# Side-chain substitutions in a minibinder against group V phospholipase A2

The target was group V phospholipase A2 from Boreoeutheria.

Target sequence: MKGLLPLAWFLACSVPAVQGGLLDLKSMIEKVTGKNALTNYGFYGCYCGWGGRGTPKDGTDWCCWAHDHCYGRLEEKGCNIRTQSYKYRFAWGVVTCEPGPFCHVNLCACDRKLVYCLKRNLRSYNPQYQYFPNILCS

Starting binder sequence: QDDDEEEREEAFSLLKELYFFVKEELQRERRNGNDEEAIEELAEAFFEVMMEFDALLDDGDGDGDGSSSFLQ

Folding the sequences together gives this model.
């Protein structure tokens, strides 16, 4: 872990194409929920972050479950979930996905559905699930 | 060429294993009553590592093989 900060700096400066899709999702989550995406949702429950198995823990986790399936359908249609960027606007509580190629628009739509779902479930967000051990997912 | 794709898949699998290991460590640190700000800093540092590995996986001309997203 000690040498990882300099390498992170180098990669952040060197590889913008890889960061596009993940940075778009991170940005949208933070703008809509007002919470840091990585720490609040990066490890949450059984499905927020790298998804797994079992019954989702709560409403927030169900949002992530649905998002995983939304991404899965796009992958089946040939979209590159990892690298595909899109453009969106956020104003007055509304996320607007800008027109574009099929994968751009539909990836944006998957992410938009997620962030609205996460916002609806903010009141039931449970800090005990923030770093939920996946071995307990069943 | 073909070895390069295999190495990328192995590296991605290792990153996934590391993700779940880190997740359990963050839970353990919270259970032990450690400072929540320090726990959050560790989580953020891991995601910077994850972006480093994601960049390395893409170095061979972006394969985009599907299970790479922040959410599965």
């Amino acid at each position: 872990m000690k040498g990882l900060l300099p390498l992170a700096w180098f990669l952040a400066c060197s590889v913008p194409a890889v960061q596009g899709g993940l940075l778009d999702l991170k940005s949208m989550i933070e703008k809509v929920t007002g919470k840091n995406a990585l720490t609040n949702y990066g490890f949450y429950g059984c499905y927020c972050g790298w998804g797994g198995r079992g019954t989702p823990k709560d409403g927030t986790d169900w949002c992530c479950w649905a998002h995983d399936h939304c991404y899965g359908r796009l992958e089946e249609k040939g979209c590159n979930i990892r690298t595909q960027s899109y453009k969106y606007r956020f104003a007055w509580g509304v996320v607007t996905c800008e027109p574009g190629p099929f994968c751009h628009v539909n990836l944006c739509a998957c992410d938009r559905k997620l962030v609205y779902c996460l916002k609806r479930n903010l009141r039931s967000y449970n800090p005990q699930y923030q770093y939920f051990p996946n071995i307990l997912c069943s | 060429q073909d070895d390069d794709e295999e190495e990328r898949e192995e590296a991605f699998s290792l990153l996934k294993e590391l993700y779940f290991f880190v997740k359990e460590e963050l839970q353990r640190e919270r259970r032990n009553g450690n400072d929540e700000e320090a726990i959050e800093e560790l989580a953020e540092a891991f995601f910077e590592v994850m972006m480093e590995f994601d960049a390395l996986l893409d170095d061979g001309d972006g394969d985009g093989d599907g299970s790479s997203s922040f959410l599965q």

All structures and effects on binding described here were predicted by a model, and none was measured in a laboratory.

## The C-terminal loop and adjoining helices

The first variant combined K16→G, D54→H and Q72→F. In the starting design, the initial reference, K16 of helix 1 rested on target W50, D54 of helix 2 formed a salt bridge with target R82, and the terminal Q72 shared a backbone hydrogen bond with target G49. Following these substitutions, the binder was predicted to bind about as strongly as before, and the reference stood. In a shifted pose, F72 settled among target L25, I29, A37, L38 and Y41, perhaps offsetting the lost salt bridge and diminished W50 contact.

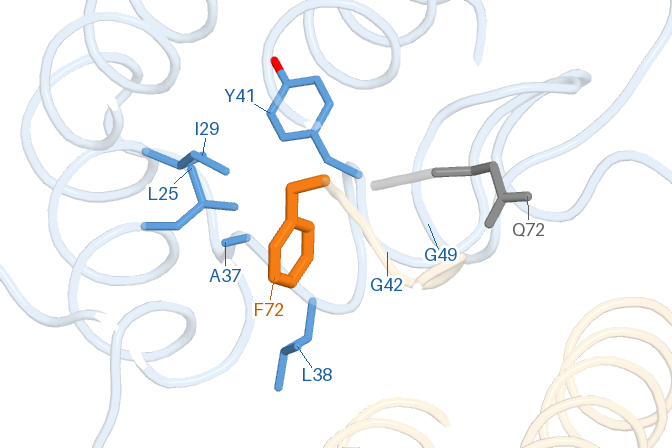
Q72→F near target L25, I29, L38 and Y41, with the old binder laid onto the new pose; old side chains are gray, new ones orange and target residues blue. Only one of the repeated predictions is pictured each time, with dashes for its possible hydrogen bonds; a bond that most other predictions lack is treated as absent in the text.

E40→Y and M51→D altered helix 2, where E40 lay against target T39 and M51 grazed target L11 and L22, while S68→D replaced a loop residue resting on target R82. By the model's reckoning, this variant was a weaker binder than the reference. It could not be placed reliably, though a carboxylate beside the target's leucines was one plausible cost.

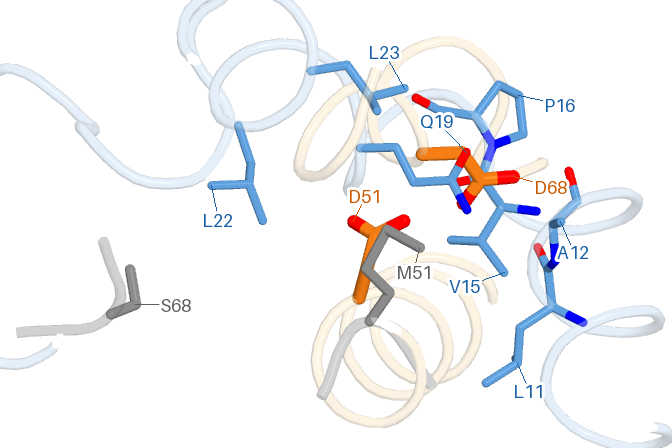
M51→D and S68→D laid onto the earlier pose, with target L11, Q19, L22 and L23.

D63→P, G64→N and S69→R all fell in the loop, where D63 and G64 had no steady partner and S69 brushed target I81 and R82. Under these substitutions, the modelled interface became neither stronger nor weaker, and the reference was kept. The pose moved and R69 formed a salt bridge with target E75, without evident net benefit.

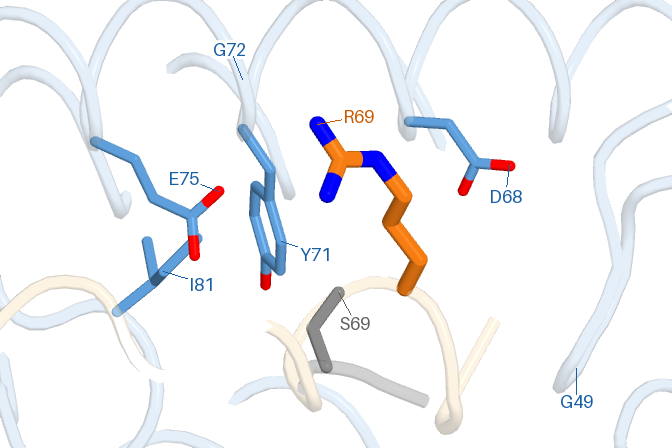
S69→R with target D68, Y71, E75 and I81.

## The helical face opposite target F43 and W50

L15→T shortened a helix 1 side chain lying on target W50, and E44→R reversed a helix 2 charge at the edge of target N36 and T39. Taken together, they appeared binding-neutral in the prediction and were not retained. T15 still met the target's tryptophan and R44 leaned on its T39, although the shifted pose separated binder V22 from target F43.

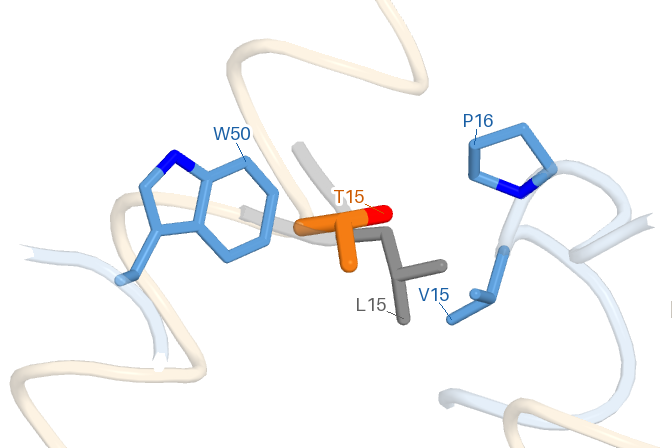
L15→T with target V15, P16 and W50, the old binder laid onto the new pose.

Y19→R, R30→K and F47→G came next. In helix 1, Y19 lay against target F43, G49 and W50 and hydrogen-bonded to the backbone of G42 and W50, while R30 bonded to target P127 and Q130. F47 of helix 2 covered target L38. Within the binder, these changes decreased the predicted affinity. No dependable pose emerged, and the removal of two aromatic rings from a largely nonpolar surface was a likely cause.

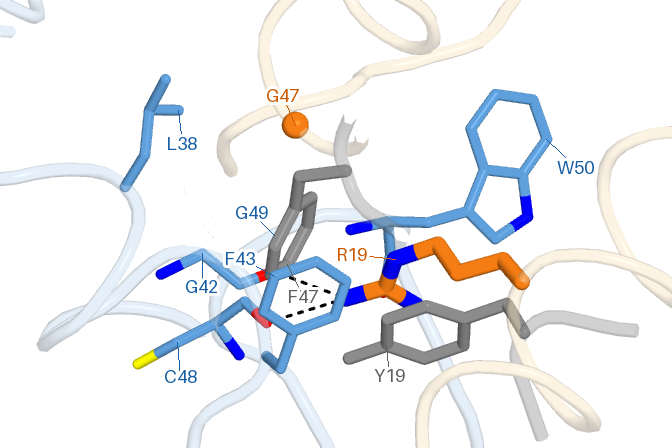
Y19→R and F47→G with target L38, G42, F43 and W50.

L26→E, F46→W and L57→F also affected the helices. L26 sat on target F43 and Y131, F46 on target F43, and L57 just reached target R82. Following these substitutions, the binder was predicted to bind far more weakly. Its position was uncertain, but a charge against aromatic rings, or crowding by the larger side chains, could have been responsible.

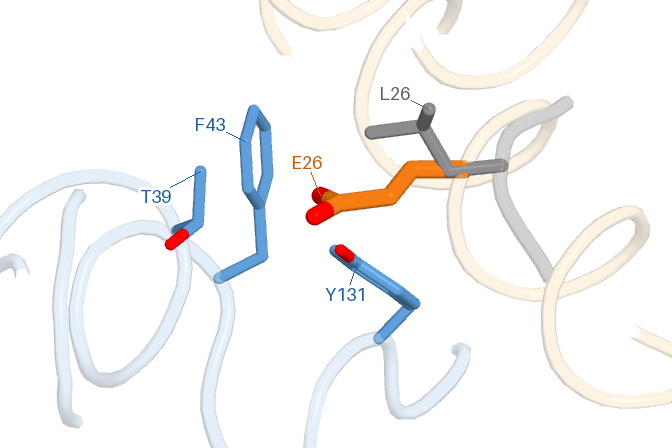
L26→E laid onto the earlier pose, with target T39, F43 and Y131.

## The loop near target D68 and E75

M50→Y and D54→N in helix 2 accompanied S69→R and L71→M in the loop. M50 had only grazed target L22 and W50, D54 paired with target R82, S69 brushed target I81 and R82, and L71 rested on target H67. By the model's reckoning, this variant was a stronger binder, and it became the reference. In a shifted pose, Y50 lay against target L22 and W50, M71 met the same leucine, and R69 formed salt bridges with target D68 and E75. Fuller nonpolar packing and charge pairing probably outweighed the lost salt bridge at position 54, although no substitution could be credited alone.

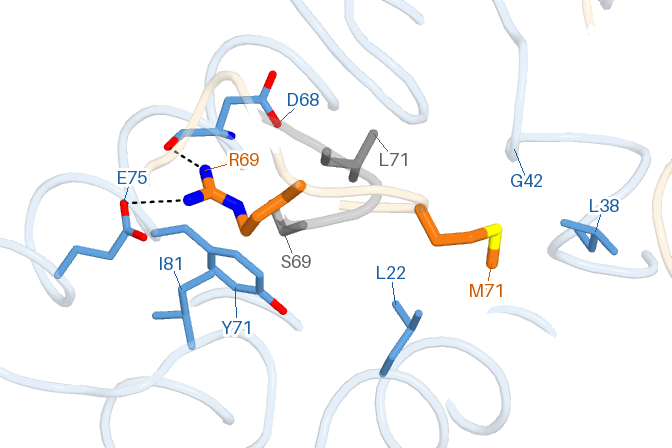
S69→R and L71→M with target L22, D68, Y71 and E75.

The next variant carried L26→Q, E48→F and R69→K. L26 lay on target F43 and Y131, E48 skimmed target A12, and R69 held its salt bridges while resting on target Y71 and I81. Under these substitutions, the modelled interface became weaker. The pose moved, Q26 kept its aromatic neighbours, F48 found no steady partner, and K69 lost the arginine's contacts. Positive charge alone seemed insufficient, perhaps because lysine lacks the flat, multiply bonding guanidinium group.

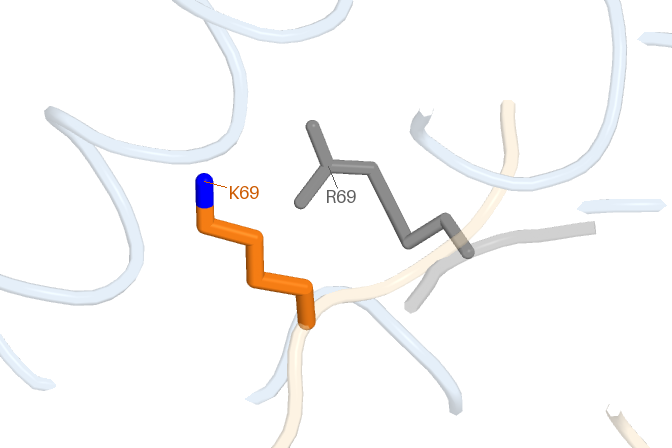
R69→K, with the old binder laid onto the new pose.

F12→Y and R30→A in helix 1 were joined by S67→E and Q72→N in the loop. F12 rested on target W50, R30 bonded to target P127 and Q130, the S67 backbone bonded to target W50, and Q72 lay loosely near target G49 and H67. Taken together, they appeared neutral for predicted binding, and the reference stood. Y12 hydrogen-bonded to target R82 and the N72 backbone to target H67, while the bonds at positions 30 and 67 disappeared, so gains and losses may have cancelled.

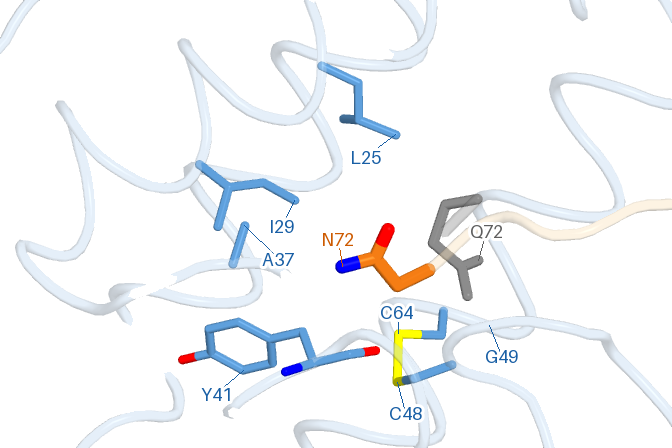
Q72→N with target L25, I29, Y41 and G49.

I39→F enlarged a helix 2 residue lying on target Y131, and Q72→D charged the loosely held terminal side chain. Within the binder, these changes decreased the computed affinity. F39 only grazed the target's tyrosine, and D72 sat near target L25, I29 and L114, whose nonpolar side chains probably offered a carboxylate little compensation for shedding water.

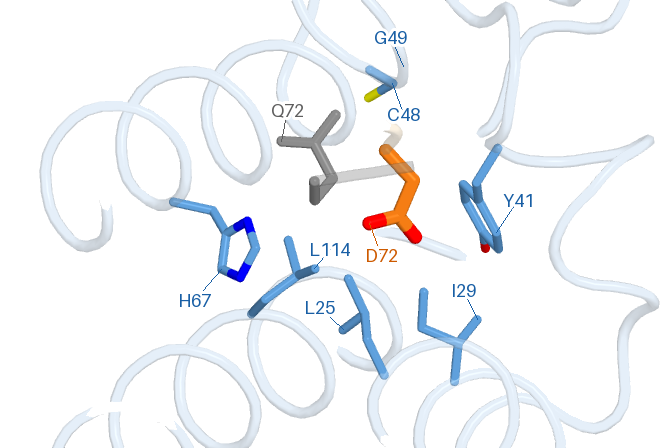
Q72→D with target L25, I29, H67 and L114.

F12→Y and Q72→N then recurred with D63→E. F12 again started on target W50 and Q72 near target G49, while D63 brushed target R82. Following these substitutions, the binder was predicted to bind more strongly, and it became the reference. Y12 lay against target R82, and N72 made a backbone hydrogen bond with target G49 while contacting target D68 and Y71. E63 hardly reached the target, and R69 lost its salt bridge to target E75. The result suggested that Y12, N72 or both were helpful, and that R30→A or S67→E had earlier masked the benefit.

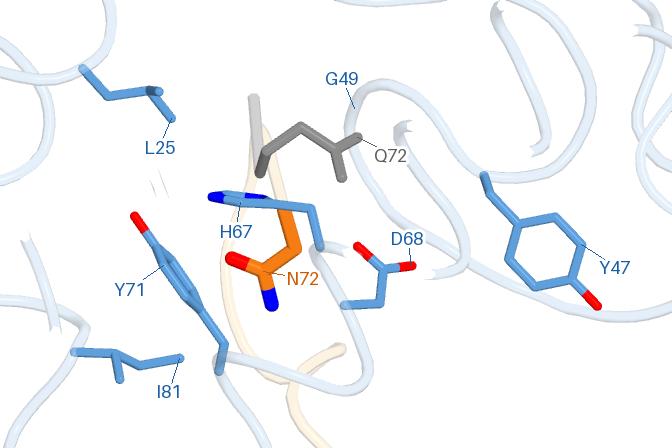
Q72→N with target G49, H67, D68 and Y71.

## Helix 2 and the glycine-rich linker

E24→Y, M51→L and S68→M were introduced together. E24 of helix 1 skimmed target P133 and N134, M51 lay against target Q19, L22 and L23, and S68 hydrogen-bonded to target E75 and R82. By the model's reckoning, this variant was a weaker binder. Y24 found no steady partner, L51 kept only target L22, and M68 lost the serine's bonds. Binder F70 also replaced M71 and N72 in bonding to target G49, suggesting a rearranged tail.

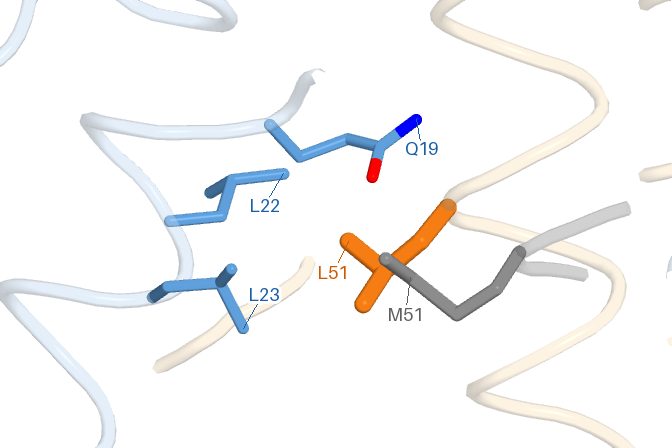
M51→L with target Q19, L22 and L23.

E63→D and G66→S altered the loop, where E63 brushed target E75 and the G66 backbone bonded to it. Under these substitutions, the modelled interface became neither stronger nor weaker, and the reference was kept. Neither new residue held a steady contact, which implied that this stretch contributed little.

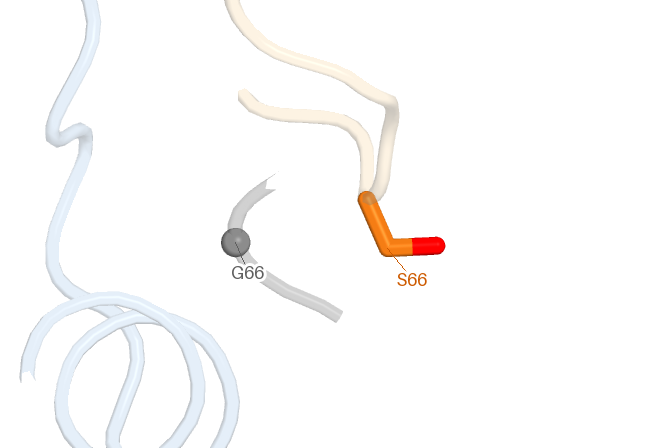
G66→S, with the old binder laid onto the new pose.

E44→D shortened a helix 2 side chain lying on target L38, and D58→G removed a loop side chain at target N80 and T83. Taken together, they appeared to favor binding in the prediction, and the variant became the reference. D44 largely withdrew from the leucine, and G58 bonded to target N80 through its backbone. The contacts did not explain the gain, though glycine may have eased the turn out of helix 2.

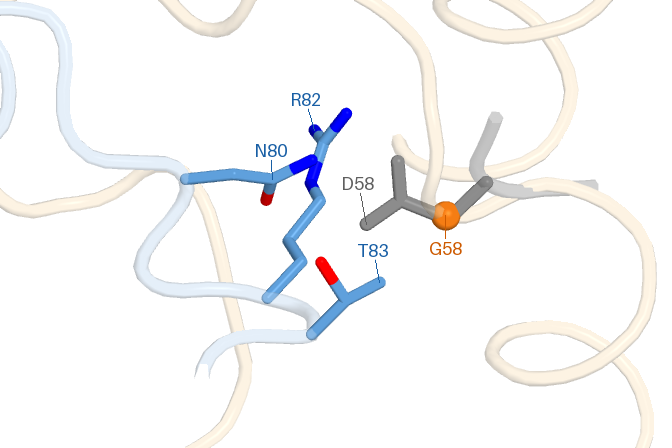
D58→G with target N80, R82 and T83.

## The aromatic surface and the tail

K23→Q, Y50→W and M71→F followed. K23 of helix 1 hydrogen-bonded to target N134 and the backbone of target F43, G45 and F132. Y50 covered target L22 and W50, and M71 lay on target H67 and Y71 with a backbone bond to target G49. Within the binder, these changes greatly decreased the predicted affinity. In a shifted pose, Q23 bonded only to the backbone of target Y131 and F132, the new tryptophan lost target L22, and F71 moved to target L25. Glutamine probably could not replace an ammonium group gathering several backbone carbonyls, although the other substitutions may have shared the cost.

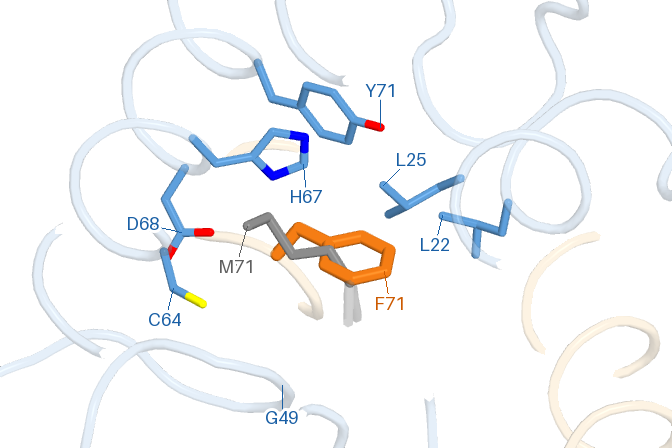
M71→F with target L25, G49, H67 and Y71.

Y12→L and R69→W were combined with M71→F. Y12 lay on target R82, R69 bonded to target Y71 and I81, and M71 held its bond to target G49. Following these substitutions, the binder was predicted to bind more weakly. L12 and F71 turned to target W50, while W69 entered the pocket lined by target L25, H67 and L114. That burial apparently failed to repay the lost polar bonds, including a salt bridge from binder E9 to target R82.

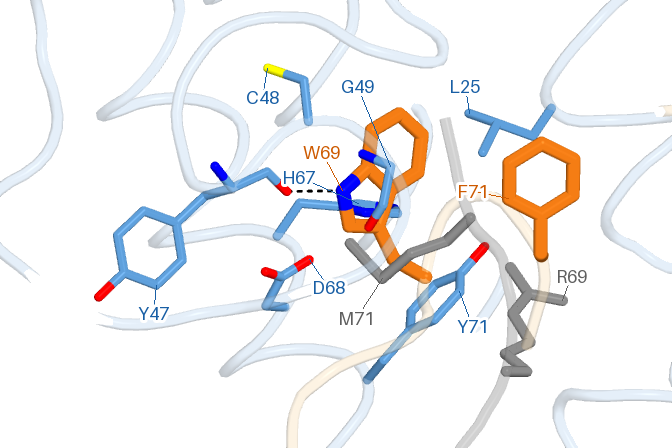
R69→W and M71→F with target L25, G49, H67 and Y71, the old binder laid onto the new pose.

R30→Y, E40→I, N54→K and D59→N spanned both helices and the loop. R30 bonded to target P127 and Q130, E40 lay on target T39, N54 bonded to the backbone of target R82, and D59 brushed target N80 and T83. By the model's reckoning, this variant was a far weaker binder. Y30 kept only its contact with target Y131, I40 stayed on the threonine, and N59 lost contact. K54 brought a positive charge beside target R82, and repulsion was a plausible cause, since acidic, neutral and histidine side chains had been tolerated there.

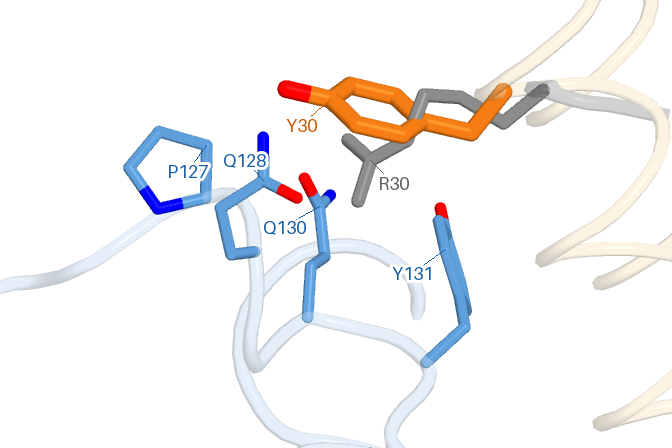
R30→Y with target P127, Q130 and Y131.

Y19→L and L26→V shrank two helix 1 residues lying on target F43 and cost Y19 its hydrogen-bonding hydroxyl. G66→N and N72→D accompanied them, where G66 bonded to target E75 and N72 lay loosely near target L25 and I29. Under these substitutions, the modelled interface became far weaker. No reliable pose was obtained, so the cause remained uncertain, but earlier variants that replaced Y19 or L26, or carried D72, had also fared worse.

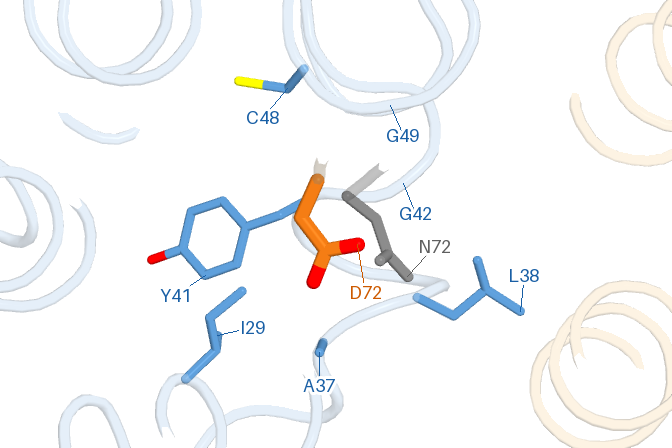
N72→D with target I29, A37, L38 and Y41.

## What the target wants from a binder

The best design was the reference established by E44→D and D58→G, which also carried F12→Y, M50→Y, D54→N, D63→E, S69→R, L71→M and Q72→N. It was predicted to bind far better than the starting design, with a confidently modelled interface.

Final binder sequence: QDDDEEEREEAYSLLKELYFFVKEELQRERRNGNDEEAIEELADAFFEVYMEFNALLGDGDGEGDGSSRFMN

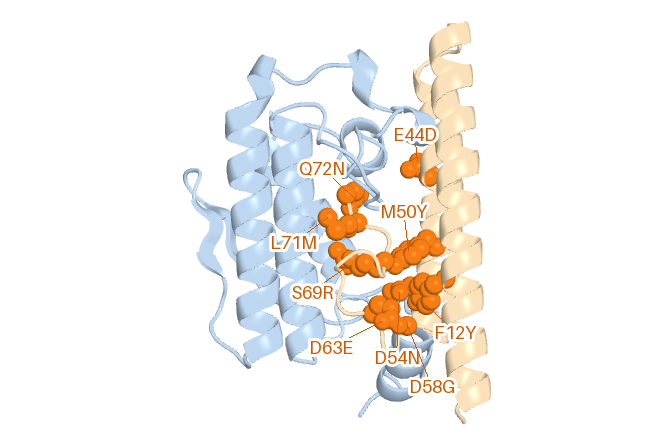
The final complex, with the target pale blue, the binder pale orange and side chains that differ from the start as orange spheres.

The predictions favored a helix 1 laid across target F43, W50 and Y131, with tyrosine at binder position 19 to pack and bond to backbone, lysine at 23 to reach several carbonyls, and leucine at 26. On helix 2, they favored large, mostly nonpolar side chains, namely F47, Y50 and M51, over target L22, L23 and L38. Target R82 was well served by binder E9, Y12 and N54. In the loop, the model preferred a small hydrogen-bonding serine at 68, arginine at 69 and methionine at 71, with F70 covering target L22 and W50.

The predictions disfavored acidic side chains facing nonpolar surfaces at binder positions 26, 51 and 72, lysine beside target R82, and bulky aromatic replacements at 69 and 71. Positions 15, 16 and 63 appeared tolerant. Because every variant combined substitutions, these preferences remained inferences from groups of changes.